Target: Acyl-CoA N-acyltransferase, from Pleosporales

Target sequence: MAPKILPGDTISTTPAPYPSKIIRLTGRHAIIVGISTDHAADMYAATSGPSNEHVFTYMFDGPYSSVDEYAKTIETQAADNVSIFYSVLLNNGQETAVGRMALFNIAPQNRSIEAGSILFSPRLQKTAAATEAHYMLAKYVFELGYGRYEWKCNSLNHASKRAADRLGFTYEGLFRQHMVQKGTSRDTWWGSMLNWEWEDENGEGIKRGFETWLDRSNFDEHGRQRKKLEECRKVK

Starting binder sequence: SSSSSDAADRPKSEVVELGGLRVVVKKYPLGPDKIVYTARILSKDPEIAQLKLKIKLIEKDPENNRYKFLVTNAAGDEIEVEL

Computed backbone of the complex, before any changes:
């Protein structure tokens, strides 16, 4: 019997649309909008000083010595037409900017996209708003028609790897000596989330897990989660 | 004793109206001589939220954690906000 030469599964060739800089994704706790220099003061206050600036350890940018310095970076990010940068605002009447998210390595023809440049201030970390922001951005990219949503980080950034696992990303590999970051060698941890994992209609999908976790009934009177996000993906 | 306002009790932000739009004004006193401040339009319409404001510190009283700001929109409307 002659060996078969098989292509992969047949799939639509329709590209996914490029994400928009001009969005407003509104949740109960968080709002995602295009990044703007008008967010610089909030972001500087949230990420400056000995208690806060450690958030930049595994970022390519910062820390910043002034609002004006931070605003210049934000101006560049807002003008970038290849990567799309967003601010995370608290839905608290003040709309305080407390985090940054971005979409990187946007490949419409491959329907693949990366969550990148994620900078959550201590005020945002470990809150329902943080989880909701991740939910809203993932929902946005999958509704646009992307099939693959990537998470990449410095392999020494153990908090980021734990976050990726909690959020439902599947580990794919370690890229040894992948890049140089702030004068040091970076091995890069690679993970992904696929559209059929997101949408699993049989009740164990990542989307449903987020929605179950974010429901009001999952929080006690002190605002603490009753079930973990990982548990909410499992119906039993 | 009945001290009227403690410096720690002064508001850090206020929502005001300027030219028919809601504007949040915020201060961040980050040190004895370091005050960061901003004004931003609160709108569900992203294009309106992008409209530019100018904010200027016009009075400074750090000992009482009191600051007065002038906020100006593109049409030239102005409002003073004390935080």
């Amino acid at each position: 019997m002659a060996p078969k030469i098989l292509p992969g599964d047949t799939i639509s060739t329709t590209p996914a649309p490029y994400p928009s800089k001009i969005i407003r994704l509104t949740g109960r706790h968080a709002i995602i909008v295009g990044i703007s220099t008008d967010h610089a003061a909030d972001m500087y206050a949230a990420t400056s000083g000995p208690s806060n600036e450690h958030v930049f350890t595994y970022m390519f940018d910062g820390p910043y010595s002034s609002v004006d310095e931070y605003a210049k970076t934000i101006e560049t990010q807002a003008a970038d037409n290849v990567s799309i940068f967003y601010s995370v605002l608290l839905n608290n009447g003040q709309e305080t900017a407390v985090g940054r998210m971005a979409l990187f390595n946007i490949a419409p023809q491959n329907r693949s996209i990366e969550a990148g440049s994620i900078l959550f201030s201590p005020r945002l970390q470990k809150t329902a708003a943080a989880t909701e922001a991740h939910y809203m951005l993932a929902k946005y990219v999958f509704e646009l028609g992307y099939g693959r949503y990537e998470w990449k980080c410095n392999s020494l950034n153990h908090a980021s790897k734990r976050a990726a696992d909690r959020l439902g990303f599947t580990y794919e590999g370690l890229f040894r000596q992948h890049m140089v970051q702030k004068g040091t060698s970076r091995d890069t941890w690679w993970g992904s989330m696929l559209n059929w994992e997101w949408e699993d209609e049989n009740g164990e999908g990542i989307k449903r897990g987020f929605e179950t976790w974010l429901d009001r009934s999952n929080f006690d009177e002190h605002g603490r989660q009753r079930k973990k996000l990982e548990e909410c993906r499992k119906v039993k | 004793s009945s001290s009227s306002s403690d410096a720690a009790d002064r508001p850090k932000s206020e929502v005001v109206e300027l030219g028919g739009l809601r504007v949040v004004v915020k201060k961040y006193p980050l040190g004895p001589d370091k005050i960061v401040y901003t004004a931003r339009i609160l709108s569900k319409d992203p294009e309106i939220a992008q409209l530019k404001l100018k904010i200027k510190l016009i009075e400074k009283d750090p000992e009482n954690n009191r600051y007065k700001f002038l906020v100006t929109n593109a049409a030239g409307d102005e409002i003073e906000v004390e935080l």

Every statement about binding here is inferred from computed structures; nothing has been measured in a laboratory.

Problem: The first trial makes R22N/L30F/K44A/L51F in the starting binder, the best design so far. L30, on strand 2, packs against the target's Y44. R22, also on strand 2, has no steady contact; loop residues K44 and L51 only come near the target's R24 and D38. How does the group fare?

Solution: It ranks far worse, and the starting binder stays the best design so far. The model no longer settles on a dependable placement, so there are no new contacts to read. One possible factor is that phenylalanine is bulkier than leucine beside Y44, but four edits arrive together and none can be singled out.

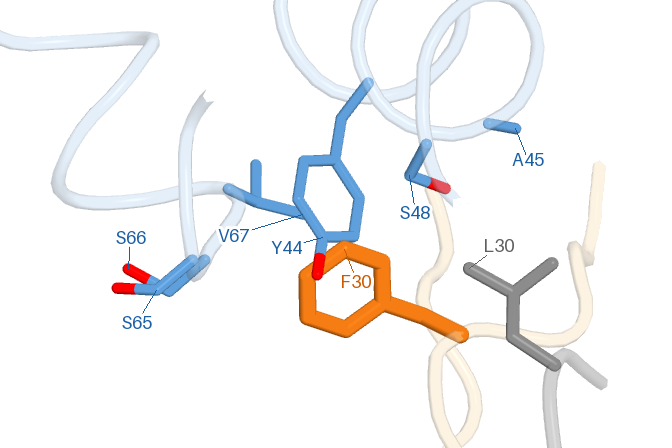
Close-up of L30F laid onto the earlier design's pose, with the old side chain gray, the new one orange and target residues including Y44, A45 and V67 blue. These views use one predicted model apiece and draw its polar contacts as dashes; the description keeps to bonds found in a majority of the models.

Problem: The next trial is S13A/K26R/R40L/L42I. In the binder, S13 hydrogen-bonds to the target's Q94. K26 forms a salt bridge with D42 and hydrogen bonds with Q94's backbone and T96. R40, on strand 3, packs on D38 and H39, pairs with D42 and bonds to E95's backbone. L42 packs on E95. Does the interface tolerate the change?

Solution: The variant scores far below the best design so far, which is kept. Its placement is too uncertain to interpret. K26R preserves a positive charge, whereas R40L removes one facing the acidic D42, so the latter is a plausible contributor, though the trial does not isolate it.

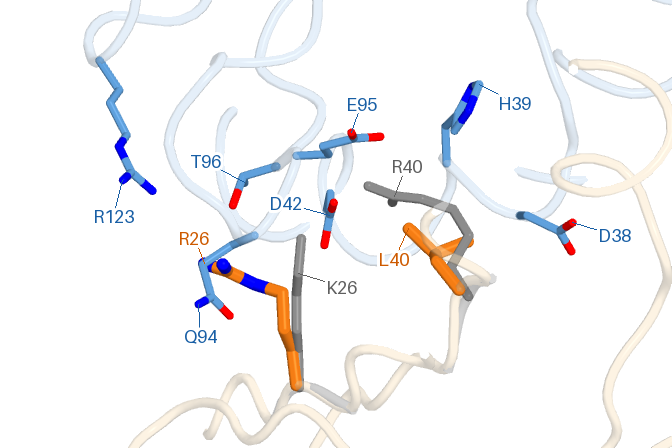
Close-up of K26R and R40L laid onto the earlier design's pose, with the target's D38, D42, Q94, E95 and T96 among the residues drawn.

Problem: Now consider V36K/R40K/K44Q. The binder's V36, on strand 3, sits against the target's A41, Y44 and V67. R40 has the contacts just described, and K44 lies near R24. What follows from a lysine at 36, a shorter cation at 40 and a neutral side chain at 44?

Solution: This combination is predicted to bind much more weakly, so it is dropped. No trustworthy pose emerges. Since R40K keeps its charge, a likely problem is V36K, which puts a charged chain where a small greasy one met A41 and V67. That remains an inference, as the edits were not separated.

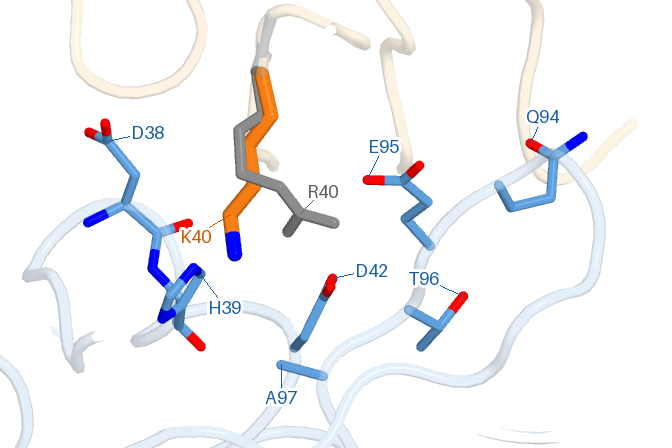
Close-up of R40K laid onto the earlier design's pose, with the target's D38, H39, D42 and E95 among the residues drawn.

Problem: V15I/K44L is a smaller trial. V15, on strand 1 of the binder, lies close to the target's G93 and Q94 without firm contact, and K44 is again the loop residue near R24. Do two greasy replacements at the margins matter?

Solution: They rank far worse together, and the best design so far is unchanged. The binder's position becomes unreliable in the model. The earlier contacts, both faint, do not explain so large a drop.

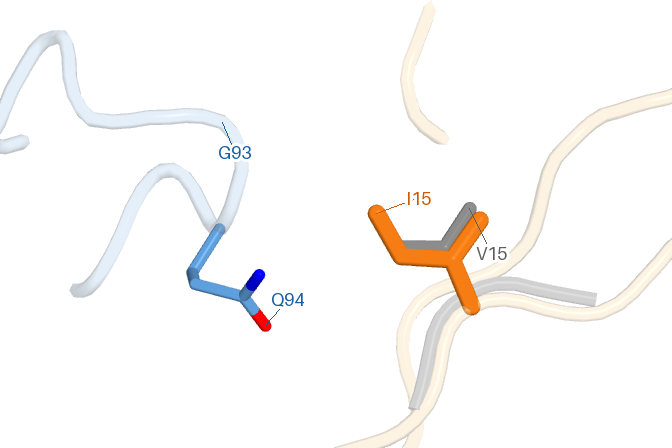
Close-up of V15I laid onto the earlier design's pose, with the target's G93 and Q94.

Problem: This trial makes A7P/L30M/K44E/Q50M. The binder's A7 has no steady contact, L30 packs on the target's Y44, K44 is near R24, and Q50, on helix 1, is near I22. What does the set do?

Solution: It ranks better and becomes the best design so far. E44 now forms a salt bridge with the target's R24, and M30 reaches A45 as well as Y44. The unchanged P46 adds contacts with I23 and R24, while K34 stops packing on Y44. Swapping a like charge for an opposite one beside R24 probably helps, but the credit belongs to the group.

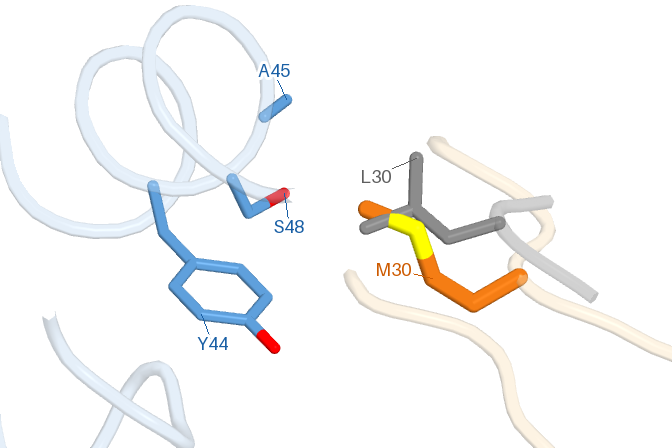
Close-up of L30M, with the target's Y44, A45 and S48.

Problem: Next comes S13E/S43Q/E44D/P46E. In the binder, S13 is near the target's Q94, S43 makes a backbone hydrogen bond to R24, E44 holds its salt bridge with R24, and P46, on helix 1, packs on I22, I23 and R24. Can this corner take more polar side chains?

Solution: Not in this combination: it scores far below the best design so far, which carries on. The modelled placement is no longer credible. Putting a charge at 46, against two isoleucines, may be costly, though three other edits share the result.

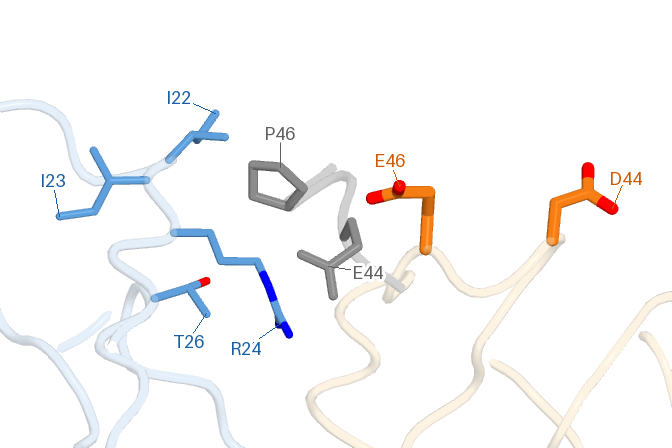
Close-up of P46E and E44D laid onto the earlier design's pose, with the target's I22, I23, R24 and T26.

Problem: E44D/P46Y revisits two of those binder positions. E44 still pairs with the target's R24, and P46 still packs on I22, I23 and R24. Does an aromatic at 46 suit the spot, next to a shorter acid at 44?

Solution: The pair is predicted to bind far more weakly and is set aside. Again the pose cannot be relied on. Aspartate keeps the charge but is shorter, and tyrosine is much larger than proline; either change of size could disturb the fit, and the trial cannot say which.

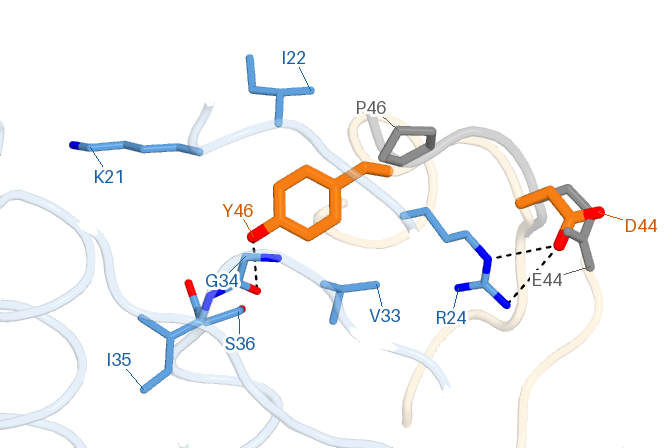
Close-up of P46Y and E44D, with the target's I22, R24, G34 and S36 among the residues drawn.

Problem: In M30Q/E47D, the binder's M30 packs on the target's Y44 and A45, while E47, on helix 1, is merely close to I22. How much does greasiness at 30 count?

Solution: The variant ranks far worse, leaving the best design so far in place, and the model loses confidence in where the binder sits. Glutamine is about as long as methionine but polar, so a poorer match to A45 and the ring of Y44 is the likelier cause. E47D, at a faint contact, cannot be ruled out.

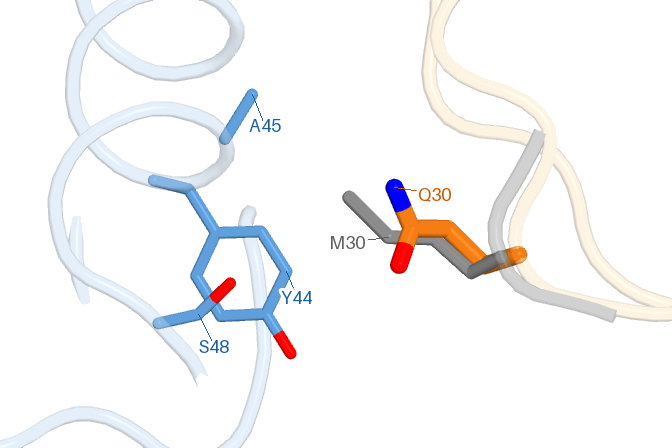
Close-up of M30Q laid onto the earlier design's pose, with the target's Y44, A45 and S48.

Problem: P11E/I41V changes two binder residues that have no steady contact with the target, one in a loop and one on strand 3. Can edits at silent positions shift the outcome?

Solution: Yes: the design ranks better and is the new best design so far. E11 now hydrogen-bonds to and packs on the target's T96 and forms a salt bridge with R123, while V41 still touches nothing steadily. An acid meeting a basic residue is the probable gain, though I41V came along with it.

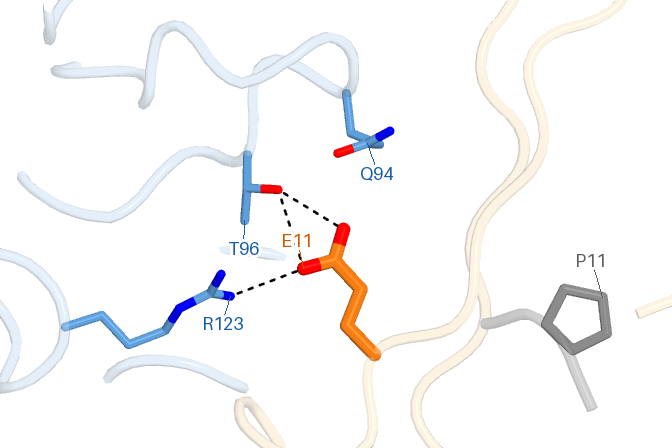
Close-up of P11E, the old binder laid onto the new pose, with the target's Q94, T96 and R123.

Problem: The trial A8V/V15I/L51F follows. The binder's A8, in a loop, lies near the target's A45, A46 and R123; V15 is near G93, and L51 near D38. What do three larger greasy side chains bring?

Solution: A design that scores above the best so far and replaces it. V8 packs on A45, A46 and R123, with a backbone-to-backbone hydrogen bond to A45. I15 and F51 make only faint contacts, D6 gains packing on G49, and E11 loses its salt bridge with R123. Valine's extra bulk against the two alanines is a reasonable explanation, but not an isolated one.

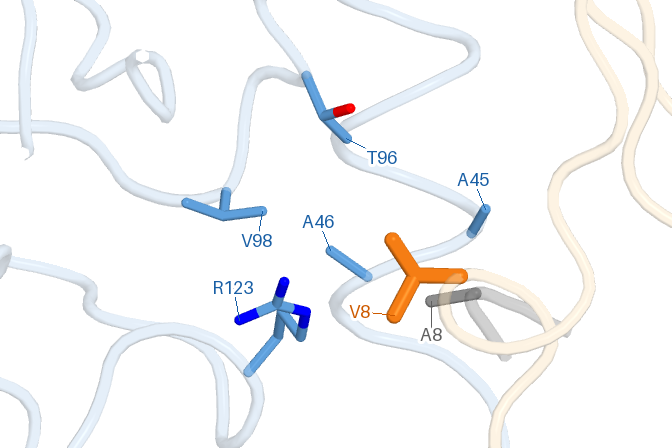
Close-up of A8V, with the target's A45, A46, T96, V98 and R123.

Problem: Take S5N/K52R. The binder's S5 is near the target's P50. K52, in a loop, hydrogen-bonds to S36 and T37, packs on D38 and forms a salt bridge with it. Is arginine an equal substitute for lysine here?

Solution: The pair ranks worse, by less than the earlier failures, and is not kept. R52 retains the salt bridge and the bond to T37 but loses S36 and the packing on D38. N5 gains packing on P50, and E11 loses its bond to T96. Charge alone may not replace lysine's fit, though S5N may also contribute.

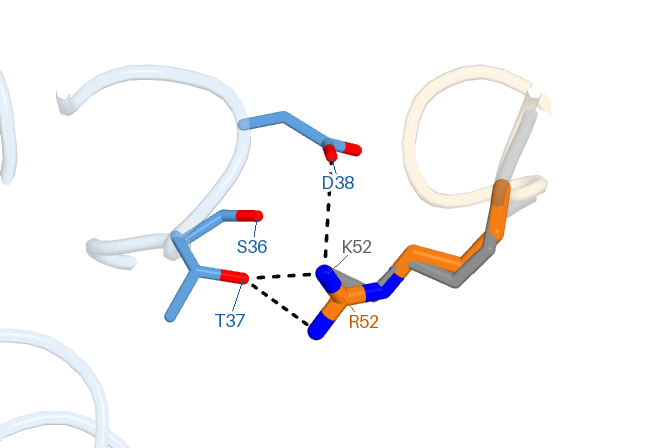
Close-up of K52R, with the target's S36, T37 and D38.

Problem: P7D/E11K/L42Q alters three binder loop residues. P7 packs on the target's A45 and S48, E11 hydrogen-bonds to T96, and L42 packs on E95. What is the net effect?

Solution: The result is predicted to bind much more weakly, so the best design so far stands. Q42 gains hydrogen bonds to the backbone of G93 and Q94, and K34 gains one to Y44. But D7 and K11 hold nothing steadily, and D6 loses its contacts with G49 and S51. A lysine at 11 also brings positive charge towards R123, a likely but unproven handicap.

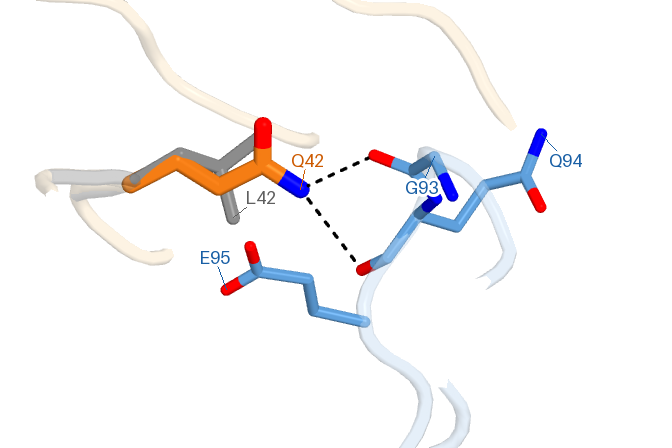
Close-up of L42Q, with the target's G93, Q94 and E95.

Problem: With S13K/L42M/E47A, the binder's S13 starts near the target's Q94, L42 packs on E95, and E47 is near I22. Does more reach along this edge pay?

Solution: It ranks far worse and is discarded, even though K13 now packs on Q94 and M42 on both Q94 and E95. A47 stays only near I22. Elsewhere, V8 loses R123 and V24 loses Q94. These modest exchanges do not account for the size of the fall.

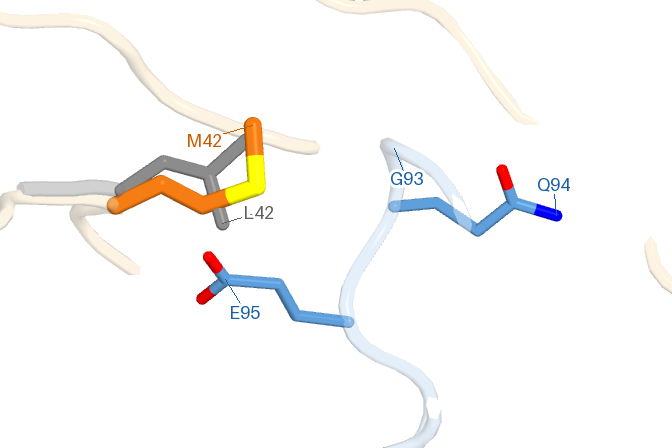
Close-up of L42M, with the target's G93, Q94 and E95.

Problem: V8A/R40T/S43Y touches three working binder residues. V8 packs on the target's A45, A46 and R123; R40 packs on D38 and H39, pairs with D42 and bonds to E95's backbone; S43 gives a backbone hydrogen bond to R24. What happens?

Solution: The score falls far below that of the best design so far, which is retained, and no convincing pose remains. Threonine is short and uncharged, so R40T gives up the pairing with D42, a probable part of the loss. The other two edits may share in it.

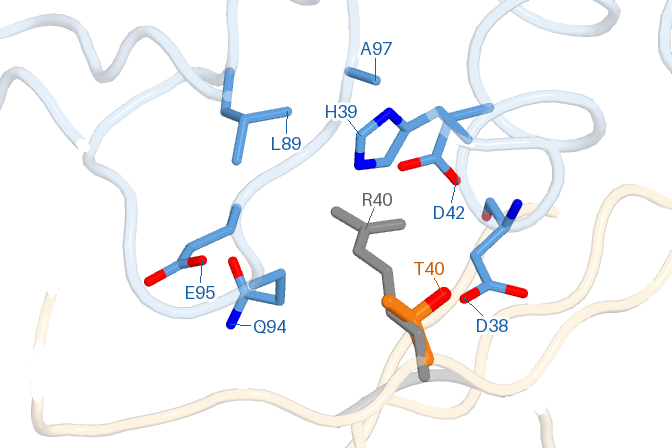
Close-up of R40T laid onto the earlier design's pose, with the target's D38, H39, D42 and E95 among the residues drawn.

Problem: In S5G/R22Q/Y28A, the binder's S5 is near the target's P50 and R22 near G93. Y28, on strand 2, hydrogen-bonds to D42 and packs on D42 and A45. Which way does the ranking move?

Solution: Sharply down; the edits are rejected, and the binder's placement is left unresolved. Alanine has neither the ring nor the hydroxyl of tyrosine, so Y28A is the likeliest source of harm, given how little the other two residues touched.

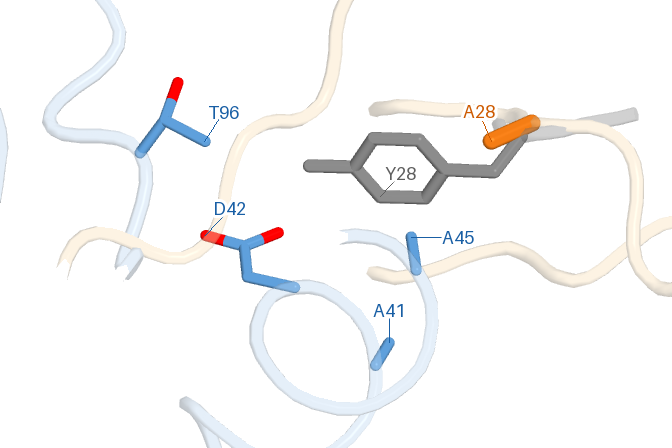
Close-up of Y28A laid onto the earlier design's pose, with the target's A41, D42, A45 and T96.

Problem: K34H/E44N pairs a binder strand 3 residue without steady contact with E44, which holds a salt bridge to the target's R24. Can a neutral amide stand in for the acid?

Solution: Together the edits rank far worse, and the best design so far is untouched. N44 does hydrogen-bond to R24 and H34 comes near Y44, but the pose shifts and D6 loses G49 and S51. Without a charge, asparagine probably holds R24 less well; K34H is not excluded.

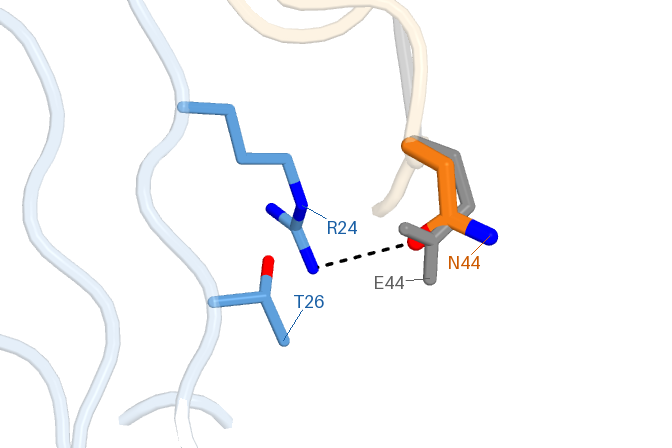
Close-up of E44N, with the target's R24 and T26.

Problem: S3A/M30F changes the binder's S3, a loop residue near the target's P50, and M30, which packs on Y44. Does an aromatic ring at 30 improve on methionine?

Solution: The variant is predicted to bind far more weakly, so it is not adopted. F30 packs on both Y44 and A45, E11 regains its salt bridge with R123, and K34 bonds to Y44. Yet D6 loses G49 and the backbone of S51, and P7 loses S48. The contacts at 30 do not explain the fall; the bulkier ring may unsettle the neighbouring loop.

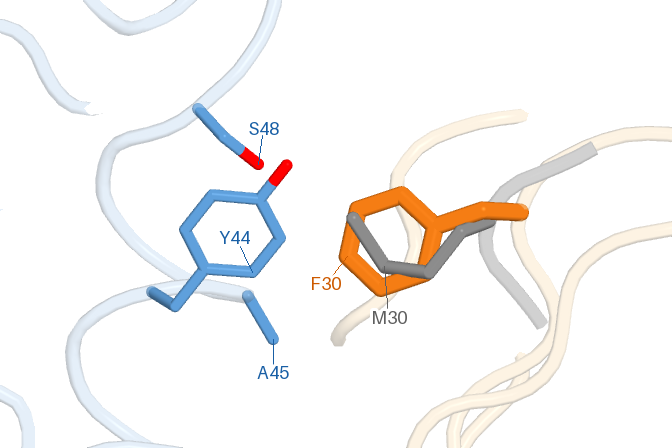
Close-up of M30F, with the target's Y44, A45 and S48.

The overall best is therefore the design from the A8V/V15I/L51F trial, which also carries A7P/L30M/K44E/Q50M and P11E/I41V. It ranks far better than the starting binder, with a confidently predicted interface.

Final binder sequence: SSSSSDPVDREKSEIVELGGLRVVVKKYPMGPDKIVYTARVLSEDPEIAMFKLKIKLIEKDPENNRYKFLVTNAAGDEIEVEL

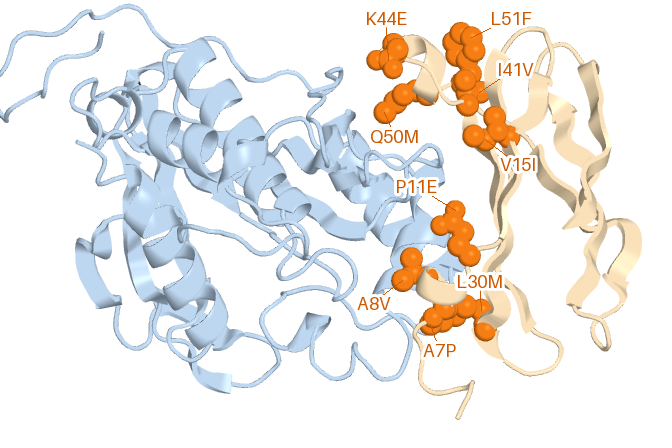
The whole final complex, target pale blue and binder pale orange, with the side chains that differ from the start shown as orange spheres.

What this target wants, as far as the predictions show, is a binder that matches its charges around a greasy centre. Facing the target's acidic D38 and D42, they favor positive side chains at 26, 40 and 52: every group that altered one of these fell, including those that kept the charge, so the original K26, R40 and K52 are the safest choices. Y28 is best left as the aromatic partner of D42 and A45.

Against A41, Y44, A45 and V67, the predictions favor valine at 36 and an unbranched greasy chain, methionine, at 30; groups with glutamine or phenylalanine at 30 did badly. Valine at 8 suits A45 and A46. Near the basic R24 and R123, glutamate is favored at 44 and 11, while proline at 46 fits I22 and I23. Avoid charge at 36 or 46, lysine at 11, and neutral side chains at 40. Most of these edits were tried in groups, so each lesson is a lean rather than a proof, and extra contacts alone did not guarantee a better rank.